# Mutating a minibinder against a putative plasmid stabilisation protein

One arginine on a strand of the target meets four side chains of the starting binder, two of them acidic. The target is a putative plasmid stabilisation system protein from Acetobacteraceae, and the binder is a helical, 94-residue minibinder.

Target sequence: MELIYEPAALRDLKGLPKADAKRIMEALRLVVDRYPQRQSFVTEMQGAPGYWRLRKGDWRAIYRQTGTTIEVIRIGKRGEIYE

Starting binder: MTVRELLRILARIARKVRSAVRKKDSKRLEIAMKQFRKQSREIKAAMEAIDPAAAEPFDHLLTSIGFYFGKLKETGEEKHIQKIINLLKNFLAQ

Computed backbone of the complex, before any changes:
């Protein structure tokens, strides 16, 4: 299982406090390392098959799972609409 | 206003966005997109005033809406605003 960050997600990470960025990255690593076990902090997104929402504290990540790849698309705060 | 009431306003704005996309009216689209972003910020603010557990379904909905809003901005394709409208309609029907 491969973990990839899109450029937008990398930019989002740079905007986070260092400790929070570390927490979200570790959570995403756990999703990959424990695959196919579903972690309690991820949920499939409404209306978007293959897209997942990761929740860690006040932070959320959107990732796409295709085959053996997890691709992180965006990272942001709770209730935030990504642009 | 409640978060649900603010979402009804967002649904109305979403339909204005769809109309502008269908008509290829770039000026109306710009105005409606600004209104959509402003309303989204009001919803986020209202969610911060309620219990986090009660806010979770709204948070999930807004994550999905934000995803498709990003795609709409990137591509301009009607299908993305239509998805947003459907998400709002289905949520509000409950």
């Amino acid at each position: 299982m491969e973990l990839i960050y899109e450029p937008a997600a990398l930019r989002d990470l740079k905007g986070l406090p260092k400790a929070d960025a570390k927490r979200i990255m570790e959570a995403l690593r756990l999703v990959v390392d424990r695959y196919p076990q579903r972690q309690s902090f991820v949920t499939e997104m409404q209306g978007a098959p293959g897209y997942w929402r990761l929740r860690k504290g006040d932070w959320r990540a959107i990732y796409r799972q295709t085959g053996t790849t997890i691709e992180v698309i965006r990272i942001g705060k709770r209730g935030e609409i990504y642009e | 206003m409640t978060v649900r009431e603010l979402l009804r306003i967002l649904a109305r704005i979403a339909r204005k966005v769809r109309s502008a996309v269908r008509k290829k009216d770039s000026k109306r689209l710009e105005i409606a997109m600004k209104q959509f972003r402003k309303q989204s910020r009001e919803i986020k603010a209202a969610m911060e005033a309620i219990d986090p557990a009660a806010a979770e379904p709204f948070d999930h909905l807004l994550t999905s809406i934000g995803f498709y809003f990003g795609k709409l901005k990137e591509t301009g394709e009607e299908k993305h605003i239509q998805k947003i409208i459907n998400l709002l309609k289905n949520f509000l029907a409950q």

All structures and outcomes here come from computational prediction, with no laboratory measurement behind them. Each trial is compared with the parent, the best design so far.

## Trial 1: F to H at position 36, D to N at 59, G to P at 66, K to R at 73

Binder D59 forms salt bridges with target R53 and R60, while the other three residues graze the target's tail. Predicted affinity is far lower, with no reliable pose. Lost charge or a helix-breaking proline could be responsible.

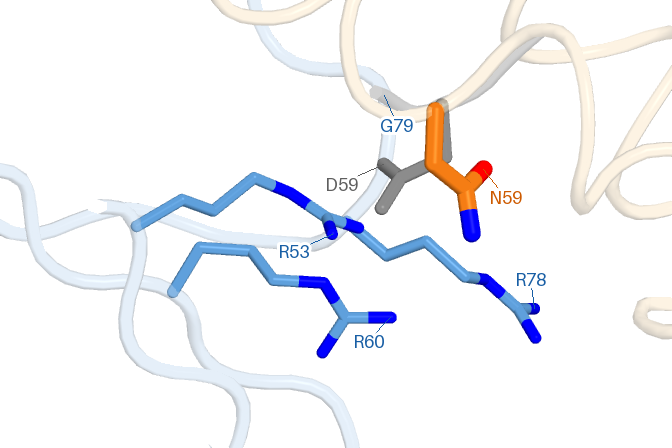
D to N at position 59, overlaid on the parent's pose, with the old side chain gray, the new orange, and target R53, R60, R78 and G79 blue. Here and below, any dashes link polar atoms that lie close in one sampled model; the text counts only contacts that most of the models share.

## Trial 2: F to W at position 67

Binder F67 nestles against target M45, Y51 and I62. The modelled interaction gets much weaker, and the binder's placement is uncertain. Tryptophan is probably too bulky for this hydrophobic patch.

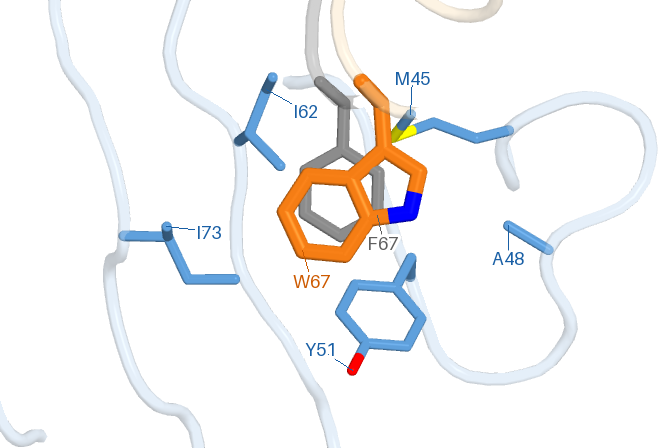
F to W at position 67, beside target M45, Y51 and I62.

## Trial 3: D to S at position 59

Besides its salt bridges, binder D59 hydrogen-bonds to the backbone of target G79. Serine is computed to be strongly unfavorable. Short and neutral, it likely cannot replace a carboxylate between arginines.

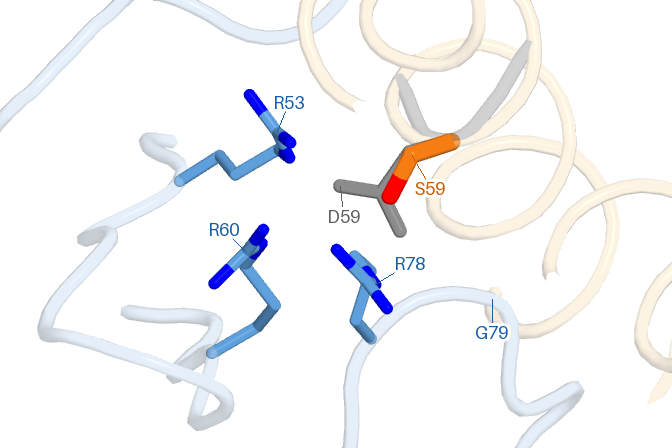
D to S at position 59, overlaid near target R53 and R60.

## Trial 4: E to D at position 56, H to Y at 60, G to I at 66, Y to H at 68

Binder E56 and H60 both meet target R53, while binder G66 grazes the tail and Y68 hydrogen-bonds to target G47. Predicted affinity drops steeply. Without a dependable pose, no single mutation can be blamed.

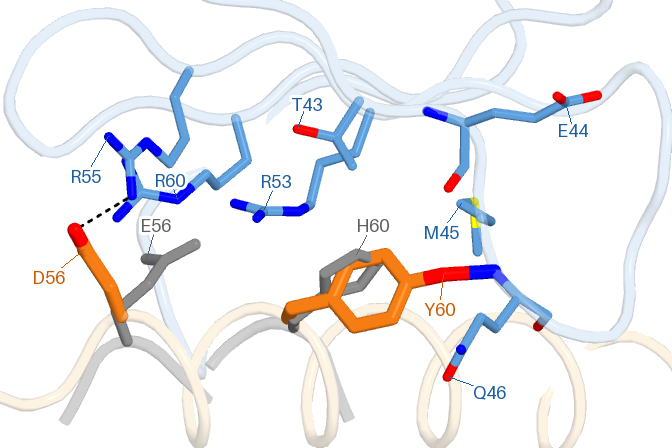
H to Y at position 60 and E to D at 56, near target Q46, R53 and R55.

## Trial 5: I to L at position 65

Binder I65 only brushes target I81. With leucine, the modelled interaction gets far weaker, which so marginal a contact does not explain.

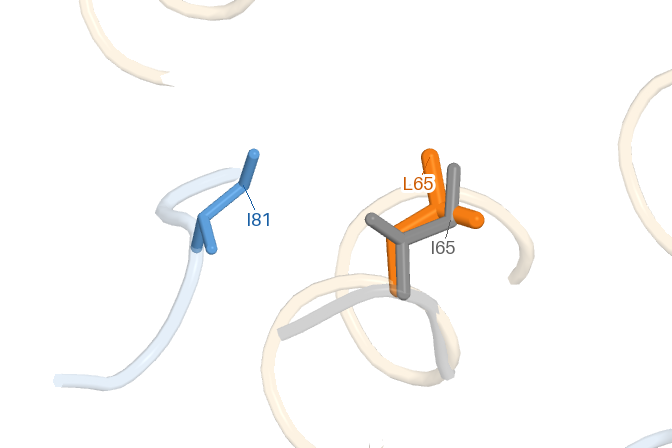
I to L at position 65, beside target I81.

## Trial 6: L to I at position 87

Binder L87 rests against target Q46. Predicted affinity is lower, and the pose is uncertain. Branching nearer the backbone may fit less well here.

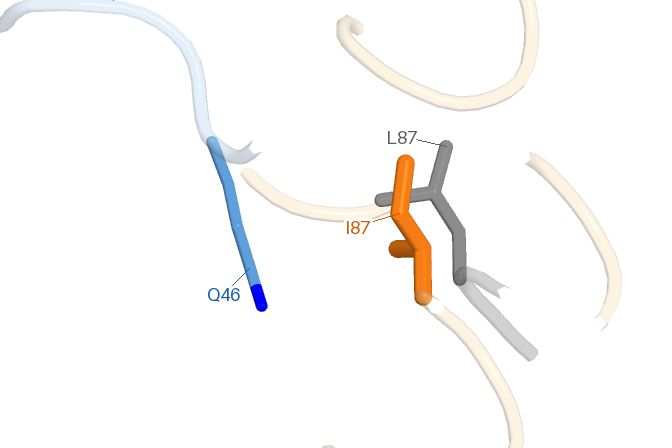
L to I at position 87, beside target Q46.

## Trial 7: E to R at position 56

Binder E56 forms salt bridges with target R53 and R55. Reversing its charge is computed to be highly unfavorable, probably because the arginines repel one another.

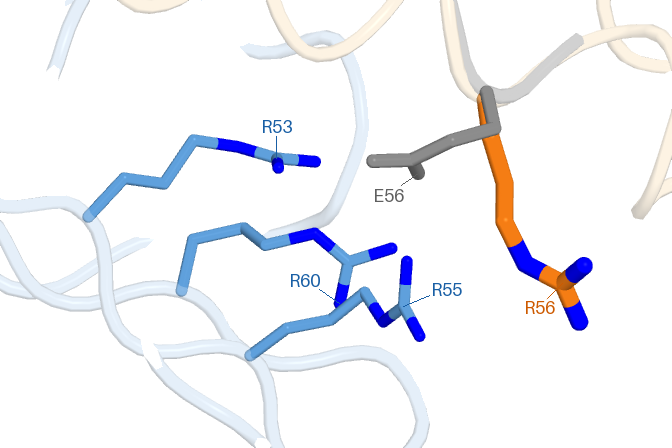
E to R at position 56, overlaid near target R53 and R55.

## Trial 8: D to L at position 59, L to H at 61, L to Y at 62, I to N at 65

Binder D59 pairs with the arginines, L62 lies against target G79 and I81, and the other two make glancing contacts. The modelled interaction gets much weaker. Losing D59 may suffice, as trial 3 suggests.

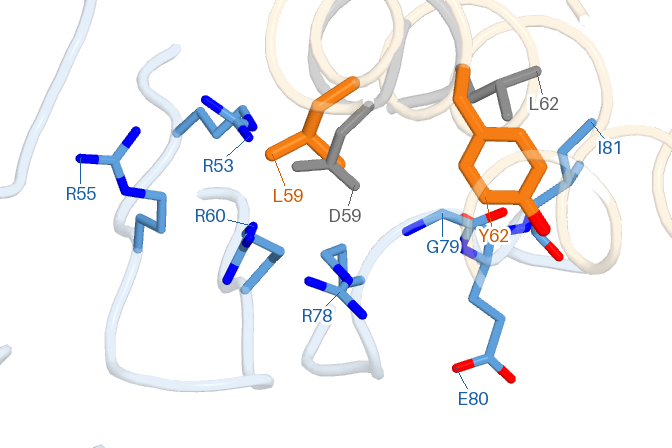
D to L at position 59 and L to Y at 62, overlaid near target R53, R60 and I81.

## Trial 9: K to L at position 44, E to D at 56, L to D at 62, L to H at 87

Binder K44 and L62 touch target G79, binder E56 pairs with arginines, and L87 meets target Q46. Predicted affinity falls sharply, leaving no trustworthy pose. A charge beside hydrophobic target I81 is one plausible cost.

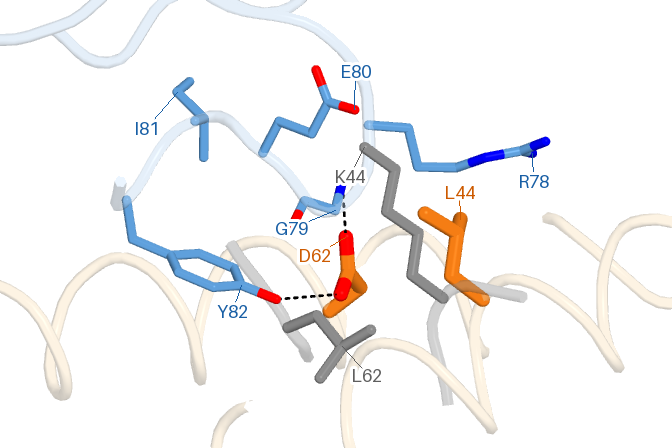
L to D at position 62 and K to L at 44, near target G79 and I81.

## Trial 10: D to F at position 59, L to F at 61, F to L at 67, Y to L at 68

Binder D59 engages the arginines, F67 the hydrophobic patch, and Y68 and, faintly, L61 the loop around target G47. The combination is computed to be very unfavorable, likely in part through lost salt bridges.

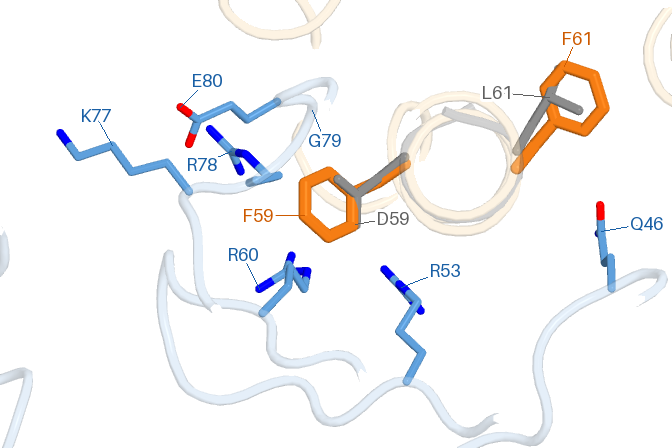
D to F at position 59 and L to F at 61, overlaid near target Q46, R53 and R60.

## Trial 11: K to F at position 44

Binder K44, on helix 2, leans against target G79. Predicted affinity is far higher, and this variant becomes the parent.

Binder F44 covers both R78 and G79 of the target. Along the same helix, E48 and R37 gain salt bridges to target R78 and E83 respectively, and binder F36 takes over from S40 against target I81. A flat ring plausibly suits the exposed backbone of a glycine, and removing lysine may also ease repulsion from target R78.

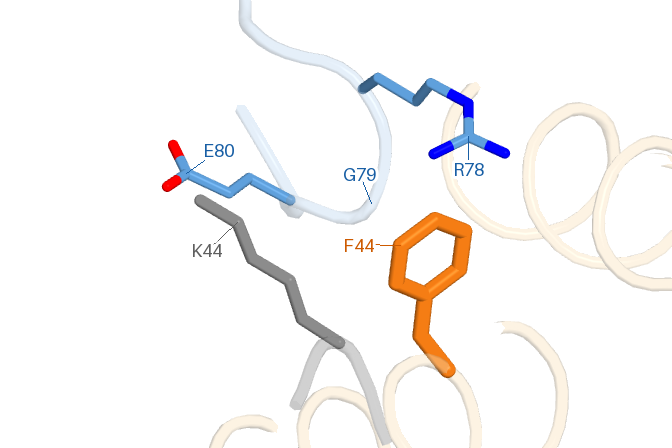
K to F at position 44, beside target R78, G79 and E80.

## Trial 12: T to D at position 63

Binder T63 hydrogen-bonds to target R53 and Y82 and touches target I62. The modelled interaction gets far weaker.

D63 forms salt bridges with target R53 and R60 but gives up target I62 and Y82. Binder F36, F44 and E48 also lose contacts with the tail. The extra charge seems to rearrange the interface at the expense of packing.

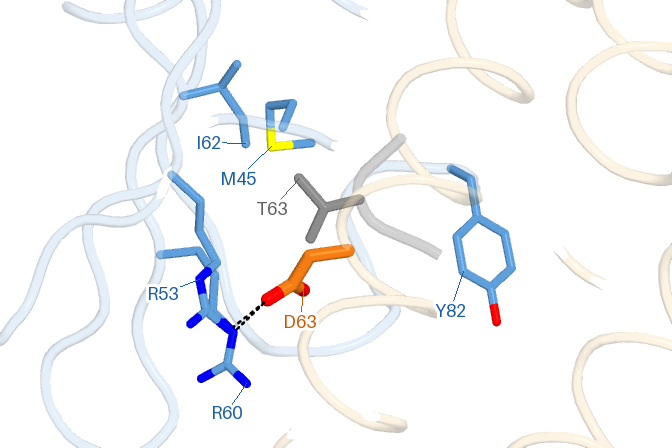
T to D at position 63, among target R53, R60, I62 and Y82.

## Trial 13: A to G at position 53

Binder A53 has no lasting contact with the target. Predicted affinity is essentially unchanged, so the parent stays. Glycine makes no steady contact either, which probably explains the indifference.

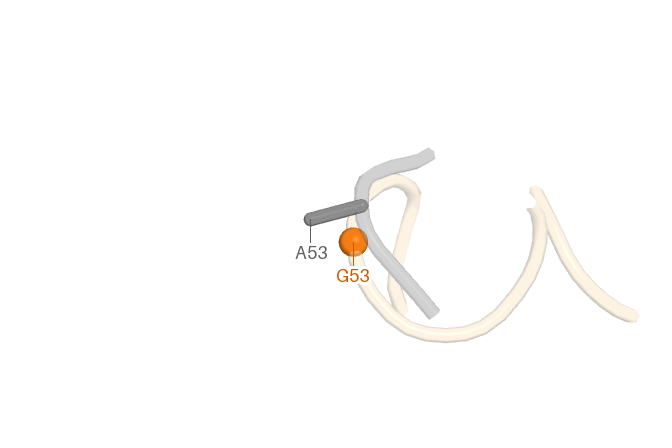
A to G at position 53, with no target residue close enough to draw.

## Trial 14: S to Q at position 40, E to W at 48, I to Y at 65, G to H at 66

Binder E48 pairs with target R78, and the others skim target I81. This set is computed to be strongly unfavorable, with no settled pose. Four larger side chains may crowd the tail.

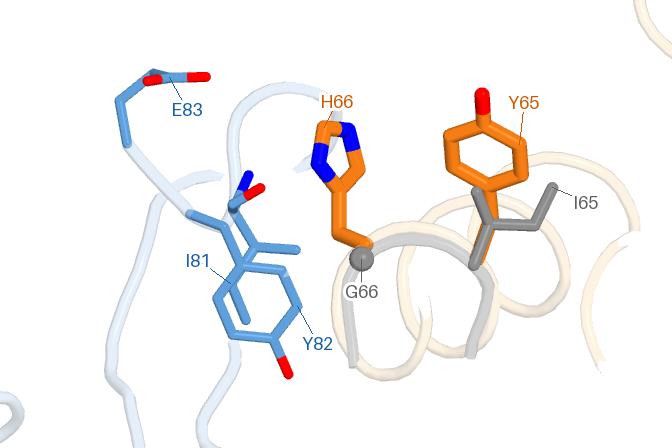
G to H at position 66 and I to Y at 65, near target I81, Y82 and E83.

## Trial 15: F to N at position 44, D to E at 59, F to L at 67, K to E at 83

Binder F44 meets the tail, D59 the arginines, F67 the hydrophobic patch, and K83 target G47. Predicted affinity is much lower. Removing two rings likely costs packing, though no mutation is isolated.

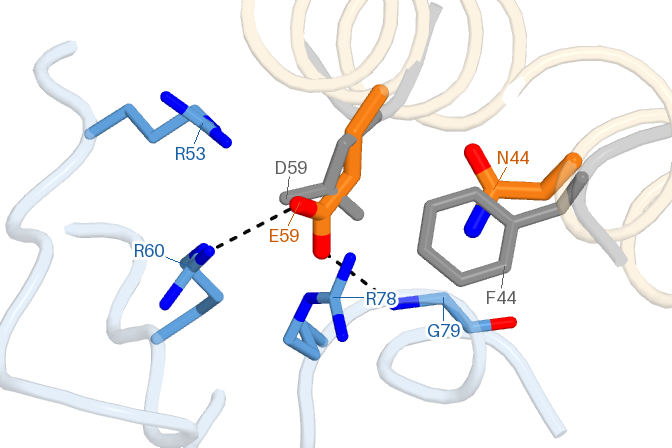
D to E at position 59 and F to N at 44, near target R53, R60 and R78.

## Trial 16: E to I at position 56, L to F at 62, G to L at 70, K to Y at 73

Binder E56 and K73 pair with the target's arginines and E83 respectively, while binder L62 and G70 face the tail. The modelled interaction weakens greatly, perhaps through lost salt bridges or added bulk.

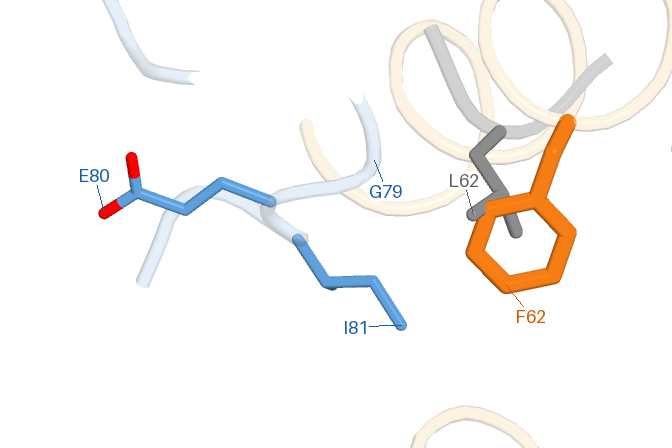
L to F at position 62, beside target G79, E80 and I81.

## Trial 17: E to V at position 56, D to P at 59, K to L at 83, L to I at 87

Both binder acids engage target R53, while binder K83 and L87 lie by target G47 and Q46. Predicted affinity ends up far lower. Removing both charges and placing proline in a helix are likely causes.

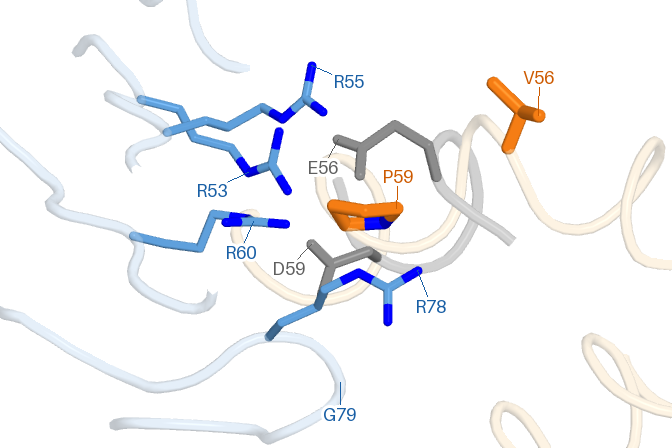
E to V at position 56 and D to P at 59, overlaid near target R53, R55 and R60.

## Trial 18: R to K at position 37, E to V at 42, M to V at 47, Y to F at 68

Binder R37 pairs with target E83, and binder Y68 hydrogen-bonds to the backbone of target G47. The other two have no steady target contact. The modelled interaction gets stronger, and all four mutations pass into the parent.

Binder K37 keeps the salt bridge and adds contact with target I81, while F68 stays against target G47 and A48 without the hydrogen bond. Neither valine engages the target. Better packing may contribute, but the credit cannot be divided.

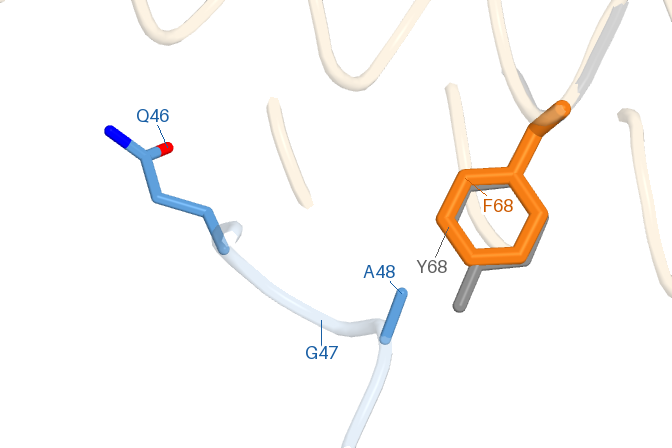
Y to F at position 68, beside target Q46, G47 and A48.

## Trial 19: T to D at position 63

In this parent, binder T63 still touches target R53, I62 and Y82. Aspartate is again computed to be highly unfavorable. It pairs with target R53 and R60, while binder F36, K37 and F44 lose tail contacts. As in trial 12, new salt bridges apparently cannot repay lost packing.

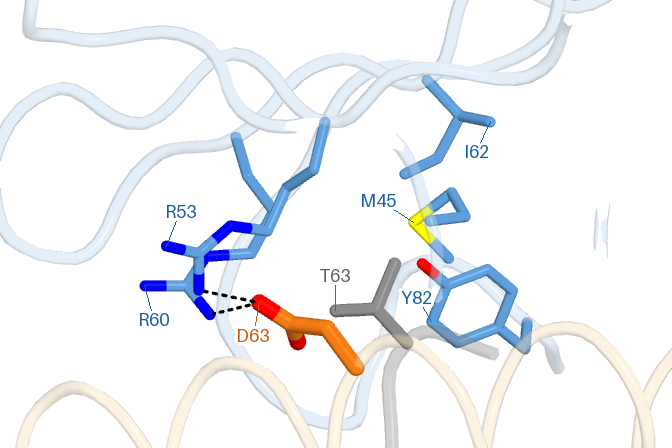
T to D at position 63, among target R53, R60, I62 and Y82.

## The final design

The best design comes from trial 18 and carries K37, V42, F44, V47 and F68. Its predicted affinity is far higher than the starting binder's.

Final binder: MTVRELLRILARIARKVRSAVRKKDSKRLEIAMKQFKKQSRVIFAAVEAIDPAAAEPFDHLLTSIGFFFGKLKETGEEKHIQKIINLLKNFLAQ

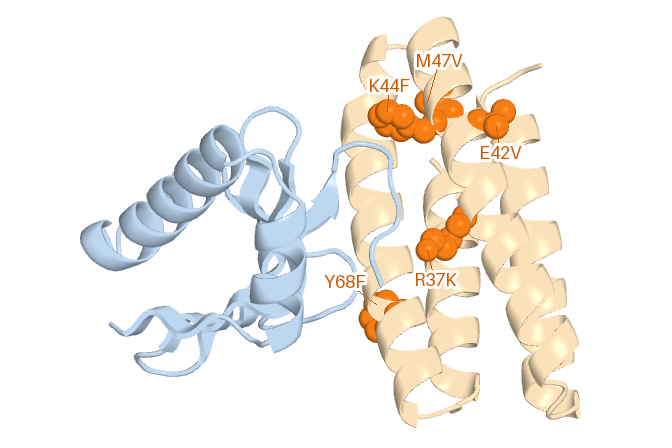
The final complex, with the target pale blue, the binder pale orange and side chains that differ from the start as orange spheres.

## What this target wants

The predictions favor acids at binder positions 56 and 59, facing target R53, R55 and R60. Further along helix 3, they favor neutral threonine at 63 and phenylalanine at 67, against the hydrophobic patch of target M45, Y51 and I62.

The target's tail, R78 to E83, is best matched in these models by nonpolar side chains flanked by complementary charges. Binder F44 has the clearest support, while the roles of F36, L62 and F69, and of charged K37, E48 and K73, are inferred from contacts.

The predictions argue against reversing the charge at binder position 56, removing it at 59 or adding aspartate at 63. They also disfavor tryptophan at 67, and even exchanges between leucine and isoleucine at 65 and 87.